# Mutating a helical minibinder against a PA2817 family protein

The binder covers a mostly helical surface on a PA2817 family protein from Teredinibacter. Glutamates lie scattered among hydrophobic side chains and histidines, short loops expose their backbone, and the target's N-terminal segment runs along one edge.

Target sequence: MSDVLGAEYRDFHQQLVIELQAKIKTLPPFNSTETGIIDPDNALFVTRLNALASDLNAQEDGVPLGQWLVSNVIMRYPHITPEIPRDLFWFFGGDCMHFLGEEEIEKFQQLEEAFHDNTATSDNPHTYASLRTALFGVRKLFKAP

Starting binder, 67 residues: SIPKEIDRIEFKFRIESKRLQKDYFRERRELEEEGEDEEIEELDEEYEEEFEELIEEFFEEIEEALQ

A model of the two together, with the target as the first chain:
């Protein structure tokens, strides 16, 4: 499918992944400085997180990779789960969608509809981030510290 | 215009696909927790049929927009 929402939409989510990457690296077990040998499962996770953060929009691999990362956080690193912005559950889709409530899904749909219509019809279009603030409020926008 | 119509059709398909996925994966997880293997098979078949219907509608709308 073509990219119907455009580069601004993709860049917004790319930034969320970069911010998540930085936050994860401050949390156990990824904040360790004591050994040069790291658990192979933790190393694989970091490798794939780095790959996703470097180019979320790379081909078709970004969405499946994002779904894998979310699943691994939930199963293996539950203390990190609260740091995942809800937007990424919506963005990656698939299995990630069942973590969102019905009200959240409606708001993400409204946000995408508003952004899509705004860029098509407005003389002074709002950014995706500003429309998100209007629909979700500031607190939900910055759920991931 | 034709590009605007195609853009609208693609956006509609995106939204409908995401809602179908949410319903499917949530229900599938519930059945997996209950160990209902036969019902999982039926659910997978139903999902495939529903998704195929969405794809057919998408291509039909695209074809109409191009004519």
């Amino acid at each position: 499918m073509s990219d119907v929402l455009g580069a601004e939409y993709r860049d917004f989510h790319q930034q969320l992944v970069i911010e998540l990457q930085a936050k994860i690296k401050t949390l156990p077990p990824f904040n360790s400085t004591e050994t040069g040998i790291i658990d192979p499962d933790n190393a694989l996770f970091v490798t794939r997180l780095n790959a996703l953060a470097s180019d979320l929009n790379a081909q078709e691999d970004g969405v499946p990779l994002g779904q894998w990362l979310v699943s691994n956080v939930i199963m293996r690193y539950p203390h990190i789960t609260p740091e995942i912005p809800r937007d990424l559950f919506w963005f990656f889709g698939g299995d990630c969608m069942h973590f969102l409530g019905e009200e959240e899904i409606e708001k993400f749909q409204q946000l995408e509809e508003a952004f899509h219509d705004n860029t098509a019809t407005s003389d002074n279009p709002h950014t995706y981030a500003s429309l998100r603030t209007a629909l979700f409020g500031v607190r939900k926008l910055f759920k991931a510290p | 215009s034709i590009p605007k119509e195609i853009d609208r059709i693609e956006f509609k398909f995106r939204i409908e696909s995401k809602r179908l996925q949410k319903d499917y994966f949530r229900e599938r997880r519930e059945l997996e927790e209950e160990g209902e293997d036969e019902e999982i098979e039926e659910l997978d078949e139903e999902y495939e049929e529903e998704f195929e219907e969405l794809i057919e509608e998408f291509f039909e709308e695209i074809e109409e927009a191009l004519q």

All structures and outcomes here are model predictions, with no experimental measurement behind them. The starting binder lays its first helix along this surface, while its second helix reaches the target's Met1 through Phe58. Each variant is built on and compared with the baseline, the best design so far. Residues belong to the binder unless attributed to the target.

## Serine in place of Gln21, threonine in place of Phe25, leucine in place of Arg29

In this variant, interaction with the target is predicted to be disfavoured. Originally, Gln21 hydrogen-bonds to the backbone of target Gly94, Phe25 rests on target Gly94 and Asp95, and Arg29 packs against and hydrogen-bonds to target His98. The shorter replacements may not reach, but the variant cannot be placed reliably enough to tell.

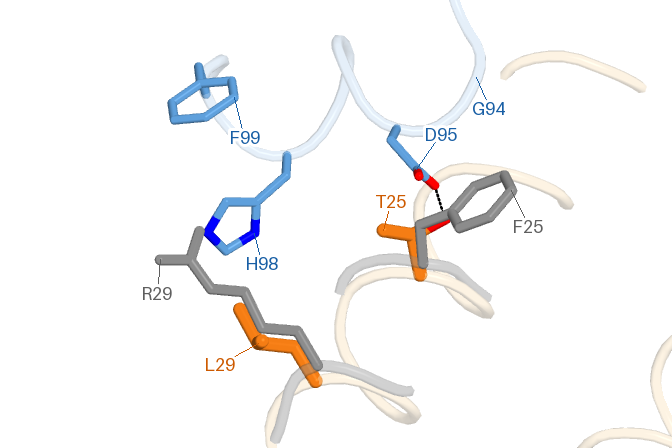
Threonine in place of Phe25 and leucine in place of Arg29, with old side chains gray, new ones orange, and target Gly94, Asp95 and His98 blue. Throughout, dashed lines are the polar contacts of just the one model drawn; some don't hold up in repeat predictions, and the text doesn't count them.

## Tryptophan in place of Asp7, asparagine in place of Arg19

Predicted binding deteriorates against the baseline. Asp7 hydrogen-bonds to target His116, while Arg19 forms a salt bridge with target Glu102 and a hydrogen bond with target Gln109. The variant's pose is uncertain, so disruption of these polar links is only a plausible explanation.

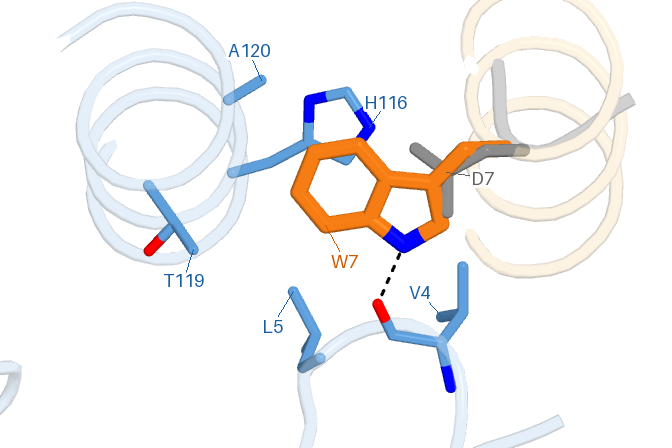
Tryptophan in place of Asp7, near target Val4, Leu5 and His116.

## Valine in place of Arg29

Modelled in complex with the target, the valine variant is seemingly a stronger binder, and it becomes the baseline. Valine gives up the hydrogen bond to target His98 but still sits against that residue. Perhaps a compact side chain supplies the useful packing without the cost of ordering a long, flexible arginine.

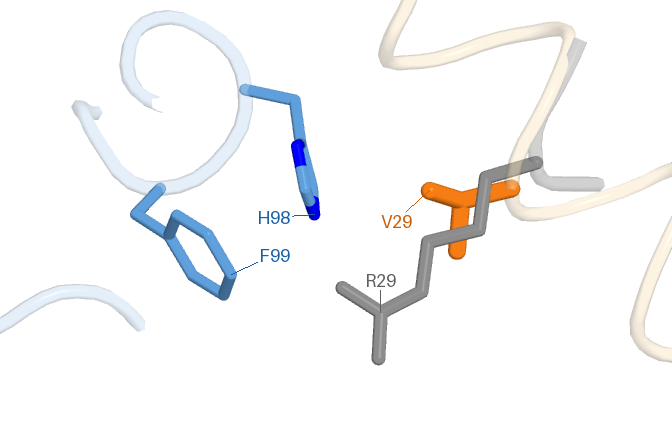
Valine in place of Arg29, beside target His98 and Phe99.

## Phenylalanine in place of Lys22, aspartate in place of Phe25

With this pair, the computed interaction is strongly disfavoured. Lys22 lies across target Met97 and Ile105 and pairs with target Glu102, and Phe25 now covers target Gly94, Asp95 and His98. No dependable pose emerges. I suspect the exchange of a ring for a carboxylate near target Asp95, though either mutation could be responsible.

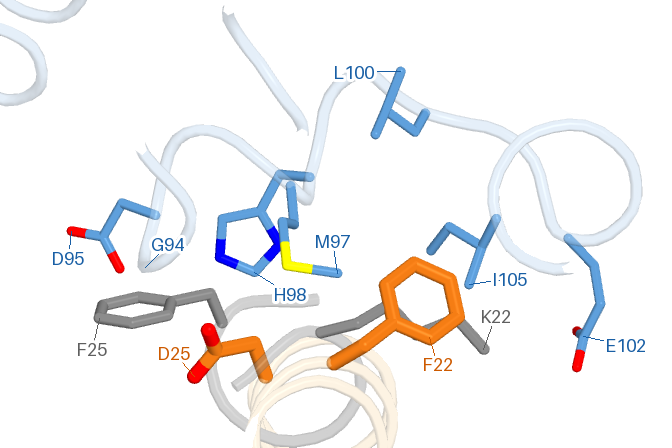
Phenylalanine in place of Lys22 and aspartate in place of Phe25, with target Asp95, Met97, Glu102 and Ile105.

## Glutamate in place of Asp7, tryptophan in place of Lys18

Predicted binding falls far below the baseline. Asp7 engages target His116, and Lys18 lies against target Trp90 and donates a hydrogen bond to its backbone. A bulky indole would probably struggle to copy that arrangement, but the new contacts cannot be assigned with confidence.

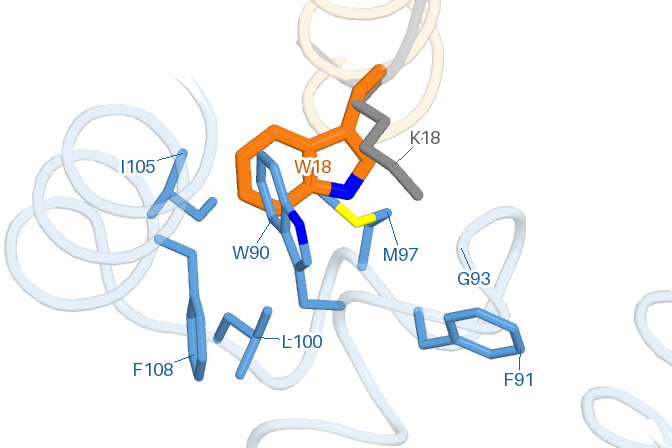
Tryptophan in place of Lys18, laid onto the earlier design's pose, with target Trp90, Phe91 and Met97.

## Asparagine in place of Glu10, methionine in place of Arg14

This variant is modelled as a much weaker binder. Glu10 hydrogen-bonds to target Ser2, while Arg14 touches target Leu5, hydrogen-bonds to target Tyr9 and forms a salt bridge with target Glu112. Methionine cannot supply arginine's polar interactions, a likely cost, although there is no trustworthy pose to inspect.

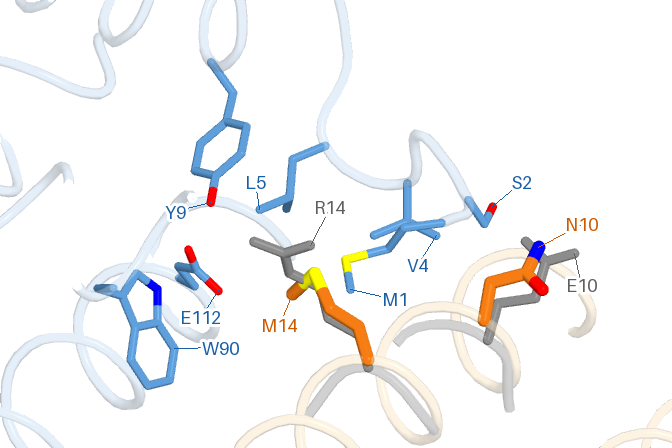
Methionine in place of Arg14 and asparagine in place of Glu10, with target Ser2, Tyr9 and Glu112.

## Serine in place of Asp7, leucine in place of Phe11 and of Ile15

Under these mutations, interaction is predicted to be strongly favoured, and all three carry forward. Ser7 keeps the hydrogen bond to target His116. Leu11 lets go of target Val4 and Leu5 but stays against target Glu112, Glu113 and His116. Leu15 retains isoleucine's contacts with target Trp90 and Gln109 and extends to both of those glutamates.

Further along, Gln21 picks up target Met97, and Lys22 trades its salt bridge for a hydrogen bond to the backbone of target Leu100. Glu10 loses its bond to target Ser2. The helix may be seating better as a whole, and no one mutation can take the credit.

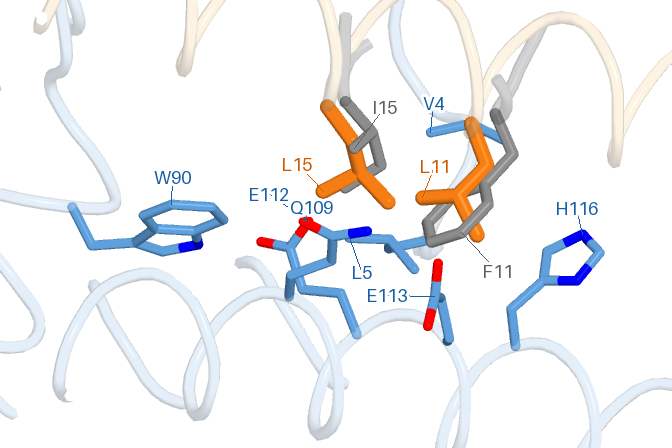
Leucine in place of Phe11 and of Ile15, with target Trp90, Gln109, Glu112, Glu113 and His116.

## Alanine in place of Lys4, histidine in place of Lys22

Predicted binding improves, and both mutations join the baseline. Lys4 only grazes target Ala120, and alanine makes no lasting contact. His22 does what lysine did, packing against target Met97 and Ile105 and bonding to the backbone of target Leu100.

The differences lie elsewhere. Arg26 now meets target His98 and hydrogen-bonds to the backbone of target His98 and Leu100, while Leu11 leaves target Glu112 and Phe25 leaves target His98. These shifts do not reveal which mutation helps.

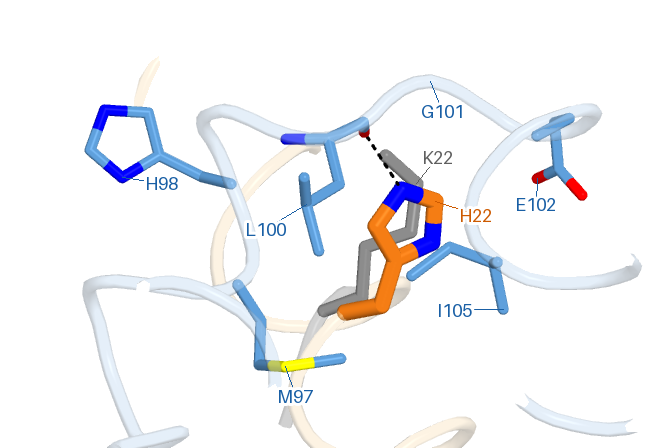
Histidine in place of Lys22, with target Met97, Leu100 and Ile105.

## Leucine in place of Arg14 and of Phe58, lysine in place of Gln21

In the modelled complex, this looks a much weaker binder. Leu14 keeps none of arginine's contacts with target Leu5, Tyr9 and Glu112, and Leu58 no longer holds target Met1. Lys21 still touches target Gly94 but loses the backbone hydrogen bond there and the packing against target Met97. Leu11 regains target Leu5, apparently too little compensation for losses at three positions.

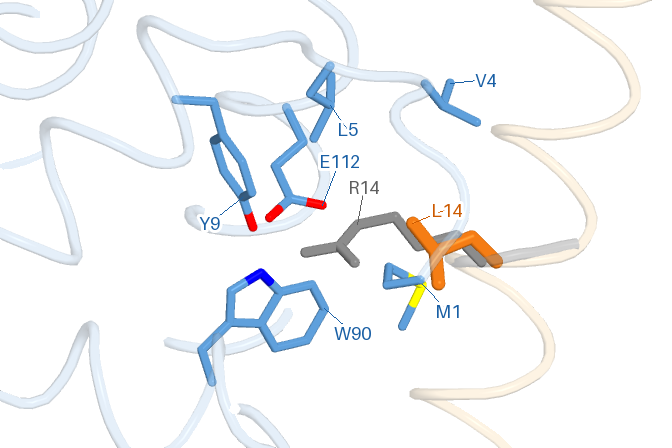
Leucine in place of Arg14, with target Leu5, Tyr9 and Glu112.

## Glutamine in place of Glu32

With glutamine here, interaction is predicted to be essentially unaffected, and the baseline stays. Neither side chain makes a steady contact with the target, so removing the charge presumably matters little.

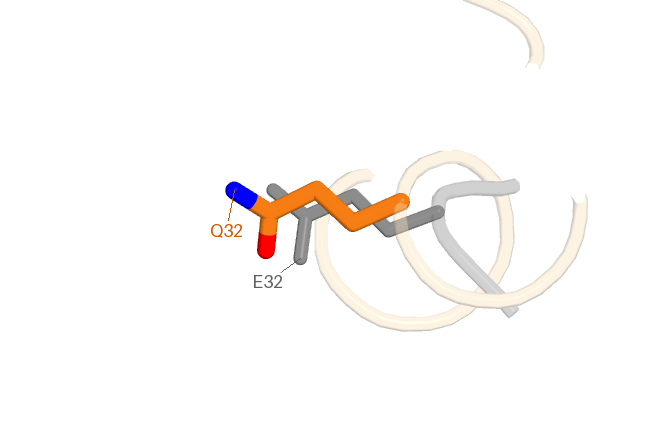
Glutamine in place of Glu32, with no target residue close enough to draw.

## Phenylalanine in place of Arg8, aspartate in place of Glu10, lysine in place of Gln21

Computed binding deteriorates sharply. Position 8 still just brushes target His116, and position 10 still rests on target Val4. Lys21, however, loses glutamine's hold on target Gly94 and Met97, while Arg19 comes off target Ile105 and Arg26 off target His98. Lysine at 21 has now featured in two large predicted losses, which makes it a suspect, though neither isolates it.

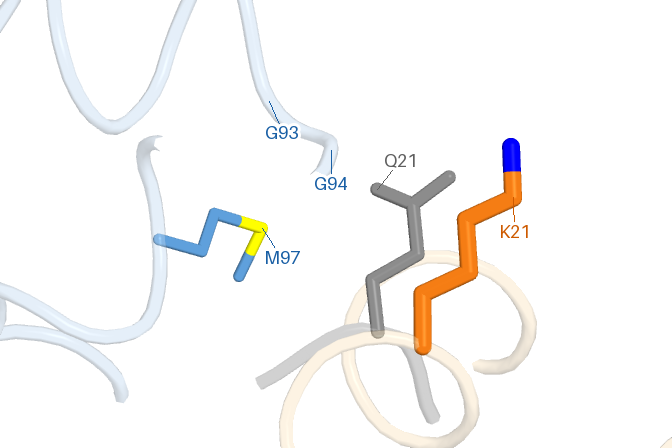
Lysine in place of Gln21, with target Gly93, Gly94 and Met97.

## Lysine in place of Asp23, asparagine in place of Phe25, leucine in place of Val29

As modelled, this variant binds much more weakly. Lys23 removes a negative charge close to target Glu102 but finds no partner. Asn25 only skims target Gly94 and Asp95, where the ring packed, and Leu29 scarcely meets valine's partner, target His98. Gln21 and His22 both lose their bonds to the target backbone. Loosening this end of the helix probably outweighs any electrostatic relief.

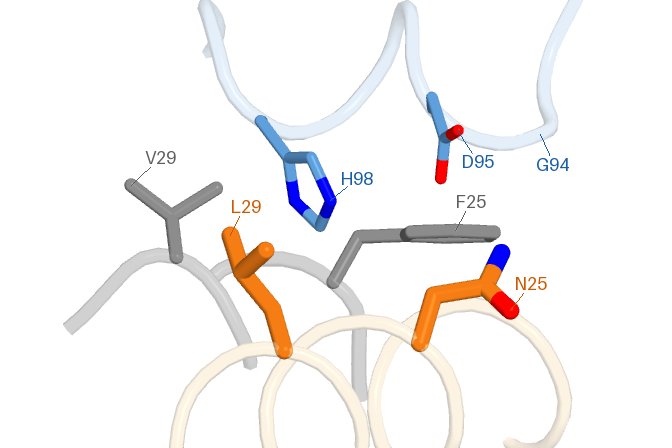
Asparagine in place of Phe25 and leucine in place of Val29, with target Gly94, Asp95 and His98.

## Lysine in place of Leu15, isoleucine in place of Arg19, phenylalanine in place of His22

Here the predicted interaction is heavily disfavoured. Lys15 exchanges leucine's broad packing for a salt bridge with target Glu113. Ile19 touches target Gln109 but cannot replace arginine's bridge to target Glu102. Phe22 still covers target Met97 and Ile105, yet its ring cannot hydrogen-bond to the backbone of target Leu100. Any of these trades could contribute.

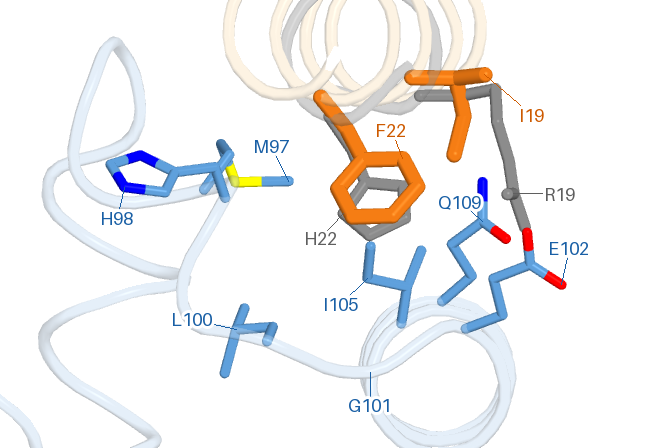
Phenylalanine in place of His22 and isoleucine in place of Arg19, with target Leu100, Glu102, Ile105 and Gln109.

## Glutamate in place of Phe59

Predicted binding holds about steady, and the mutation is not kept. Unlike its neighbour Phe58, this second-helix position has no persistent target contact with either side chain, which may explain why so drastic a change is tolerated.

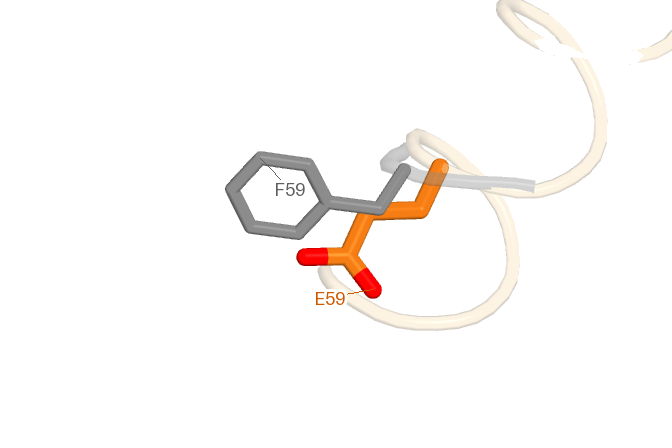
Glutamate in place of Phe59, with no target residue near enough to show.

## Alanine in place of Glu41

The modelled alanine variant seems no different as a binder, so Glu41 stays. This position is also on the second helix, and neither residue engages the target.

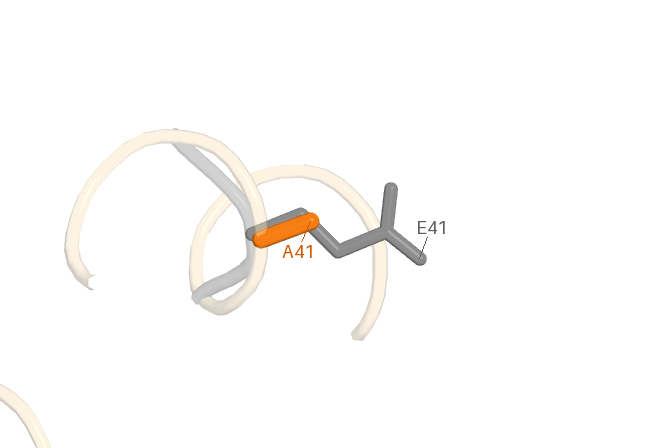
Alanine in place of Glu41, with no target residue in drawing range.

## Lysine in place of Glu10, arginine in place of Lys18, leucine in place of Phe25

With these three, interaction is expected to be strongly disfavoured. Lys10 stays on target Val4. Arg18 keeps lysine's contacts and adds a salt bridge to target Asp61 and a bond to the backbone of target Phe91. Leu25 retains target Asp95 but swaps target Gly94 for His98. Elsewhere, Arg14 loses packing against target Leu5, as does Arg26 against target His98. This mixture of gains and losses does not readily explain so large a drop.

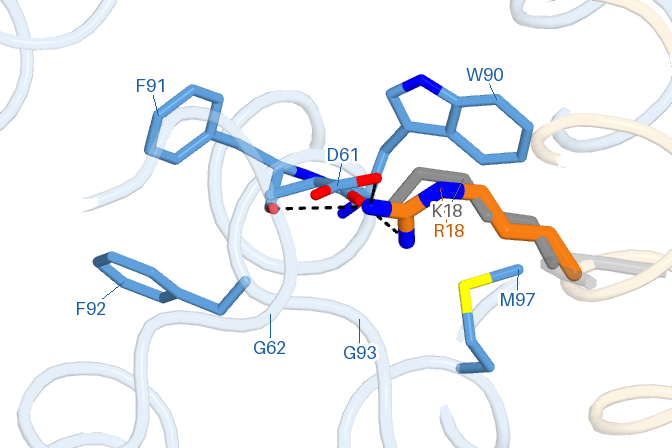
Arginine in place of Lys18, with target Asp61, Trp90, Phe91 and Met97.

## Glutamine in place of Arg14, aspartate in place of His22

Predicted binding drops steeply from the baseline. Gln14 bonds to the backbone of target Ser2, abandoning target Leu5, Tyr9 and Glu112. Asp22 keeps target Met97 but loses target Ile105 and Leu100, and brings negative charge to an already acidic region. Gln21 also loses its backbone bond, and a new salt bridge from Arg8 to target Asp117 apparently cannot make up the difference.

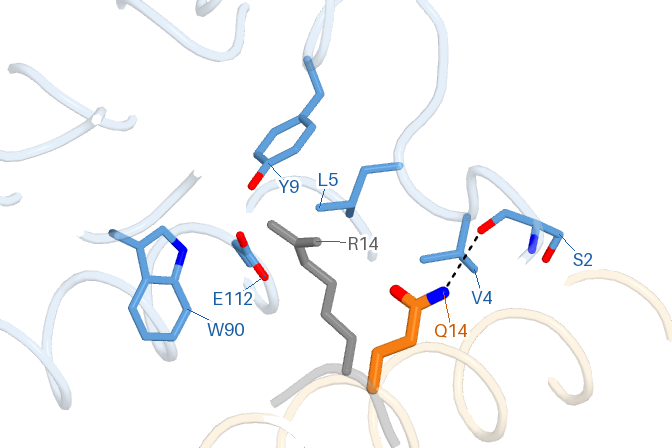
Glutamine in place of Arg14, with target Ser2, Leu5, Tyr9 and Glu112.

## Threonine in place of Arg26

Modelled with the target, the threonine variant binds about as well as the baseline, which is retained. Thr26 hardly reaches target His98, and arginine's bonds to the backbone of target His98 and Leu100 are gone. Those bonds therefore seem dispensable, which argues against crediting them for the gain that came with Ala4 and His22.

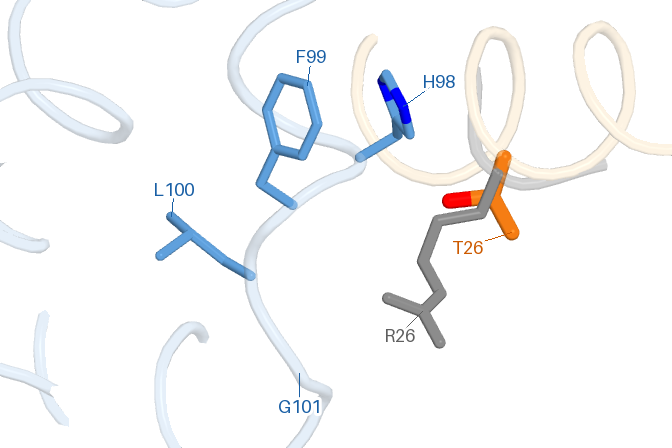
Threonine in place of Arg26, with target His98 and Leu100.

## Lysine in place of Glu10

Under this charge reversal, the predicted interaction is about the same, and Glu10 stays. Both side chains rest on target Val4, presumably through their methylene groups. The earlier large loss involving Lys10 thus more likely comes from Arg18, Leu25 or the combination of mutations.

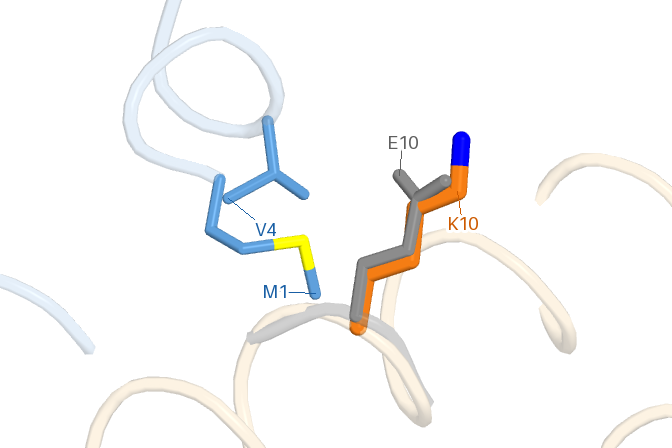
Lysine in place of Glu10, with target Met1 and Val4.

## The resulting design and what the target wants

The best design carries alanine in place of Lys4, serine in place of Asp7, leucine in place of Phe11 and of Ile15, histidine in place of Lys22 and valine in place of Arg29. It is predicted to bind far better than the start, with a confidently modelled interface.

Final sequence: SIPAEISRIELKFRLESKRLQHDYFRERVELEEEGEDEEIEELDEEYEEEFEELIEEFFEEIEEALQ

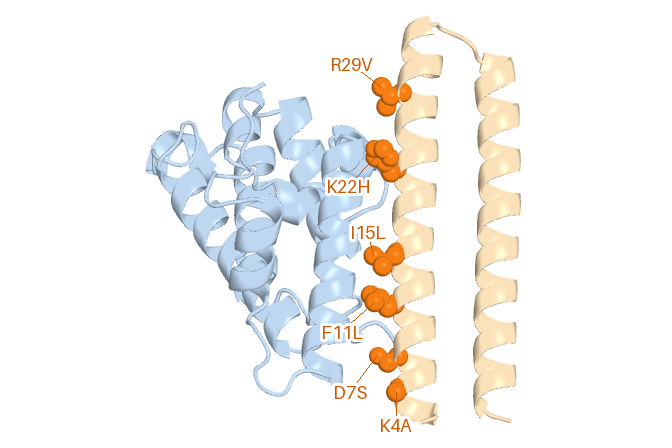
The whole final complex, with the target pale blue, the binder pale orange and side chains that differ from the start as orange spheres.

The predictions favour one binder helix that combines moderate-sized hydrophobic residues with well-placed polar groups. Against the target helix bearing Gln109 to His116, they prefer a small hydrogen-bonding residue at 7 and leucines at 11 and 15, taken as a set. They favour keeping Arg14 for target Tyr9 and Glu112, Lys18 for target Trp90 and Arg19 for target Glu102. Along target Gly94 to Leu100, they favour Gln21 and His22, which both pack and bond to backbone, then an aromatic ring at 25 and a compact valine at 29. Only the valine's benefit is shown by a single mutation.

Positions 10, 26, 32, 41 and 59 each tolerate the one substitution tested alone. What the predictions discourage, always on the evidence of combined mutations, is removing the charge at 14 or 19, enlarging 18, putting lysine at 15 or 21, losing the backbone hydrogen bond at 22, or giving up the ring at 25. Although this surface is acidic, a new salt bridge to it does not rescue predicted binding in any variant that also disturbs the existing packing.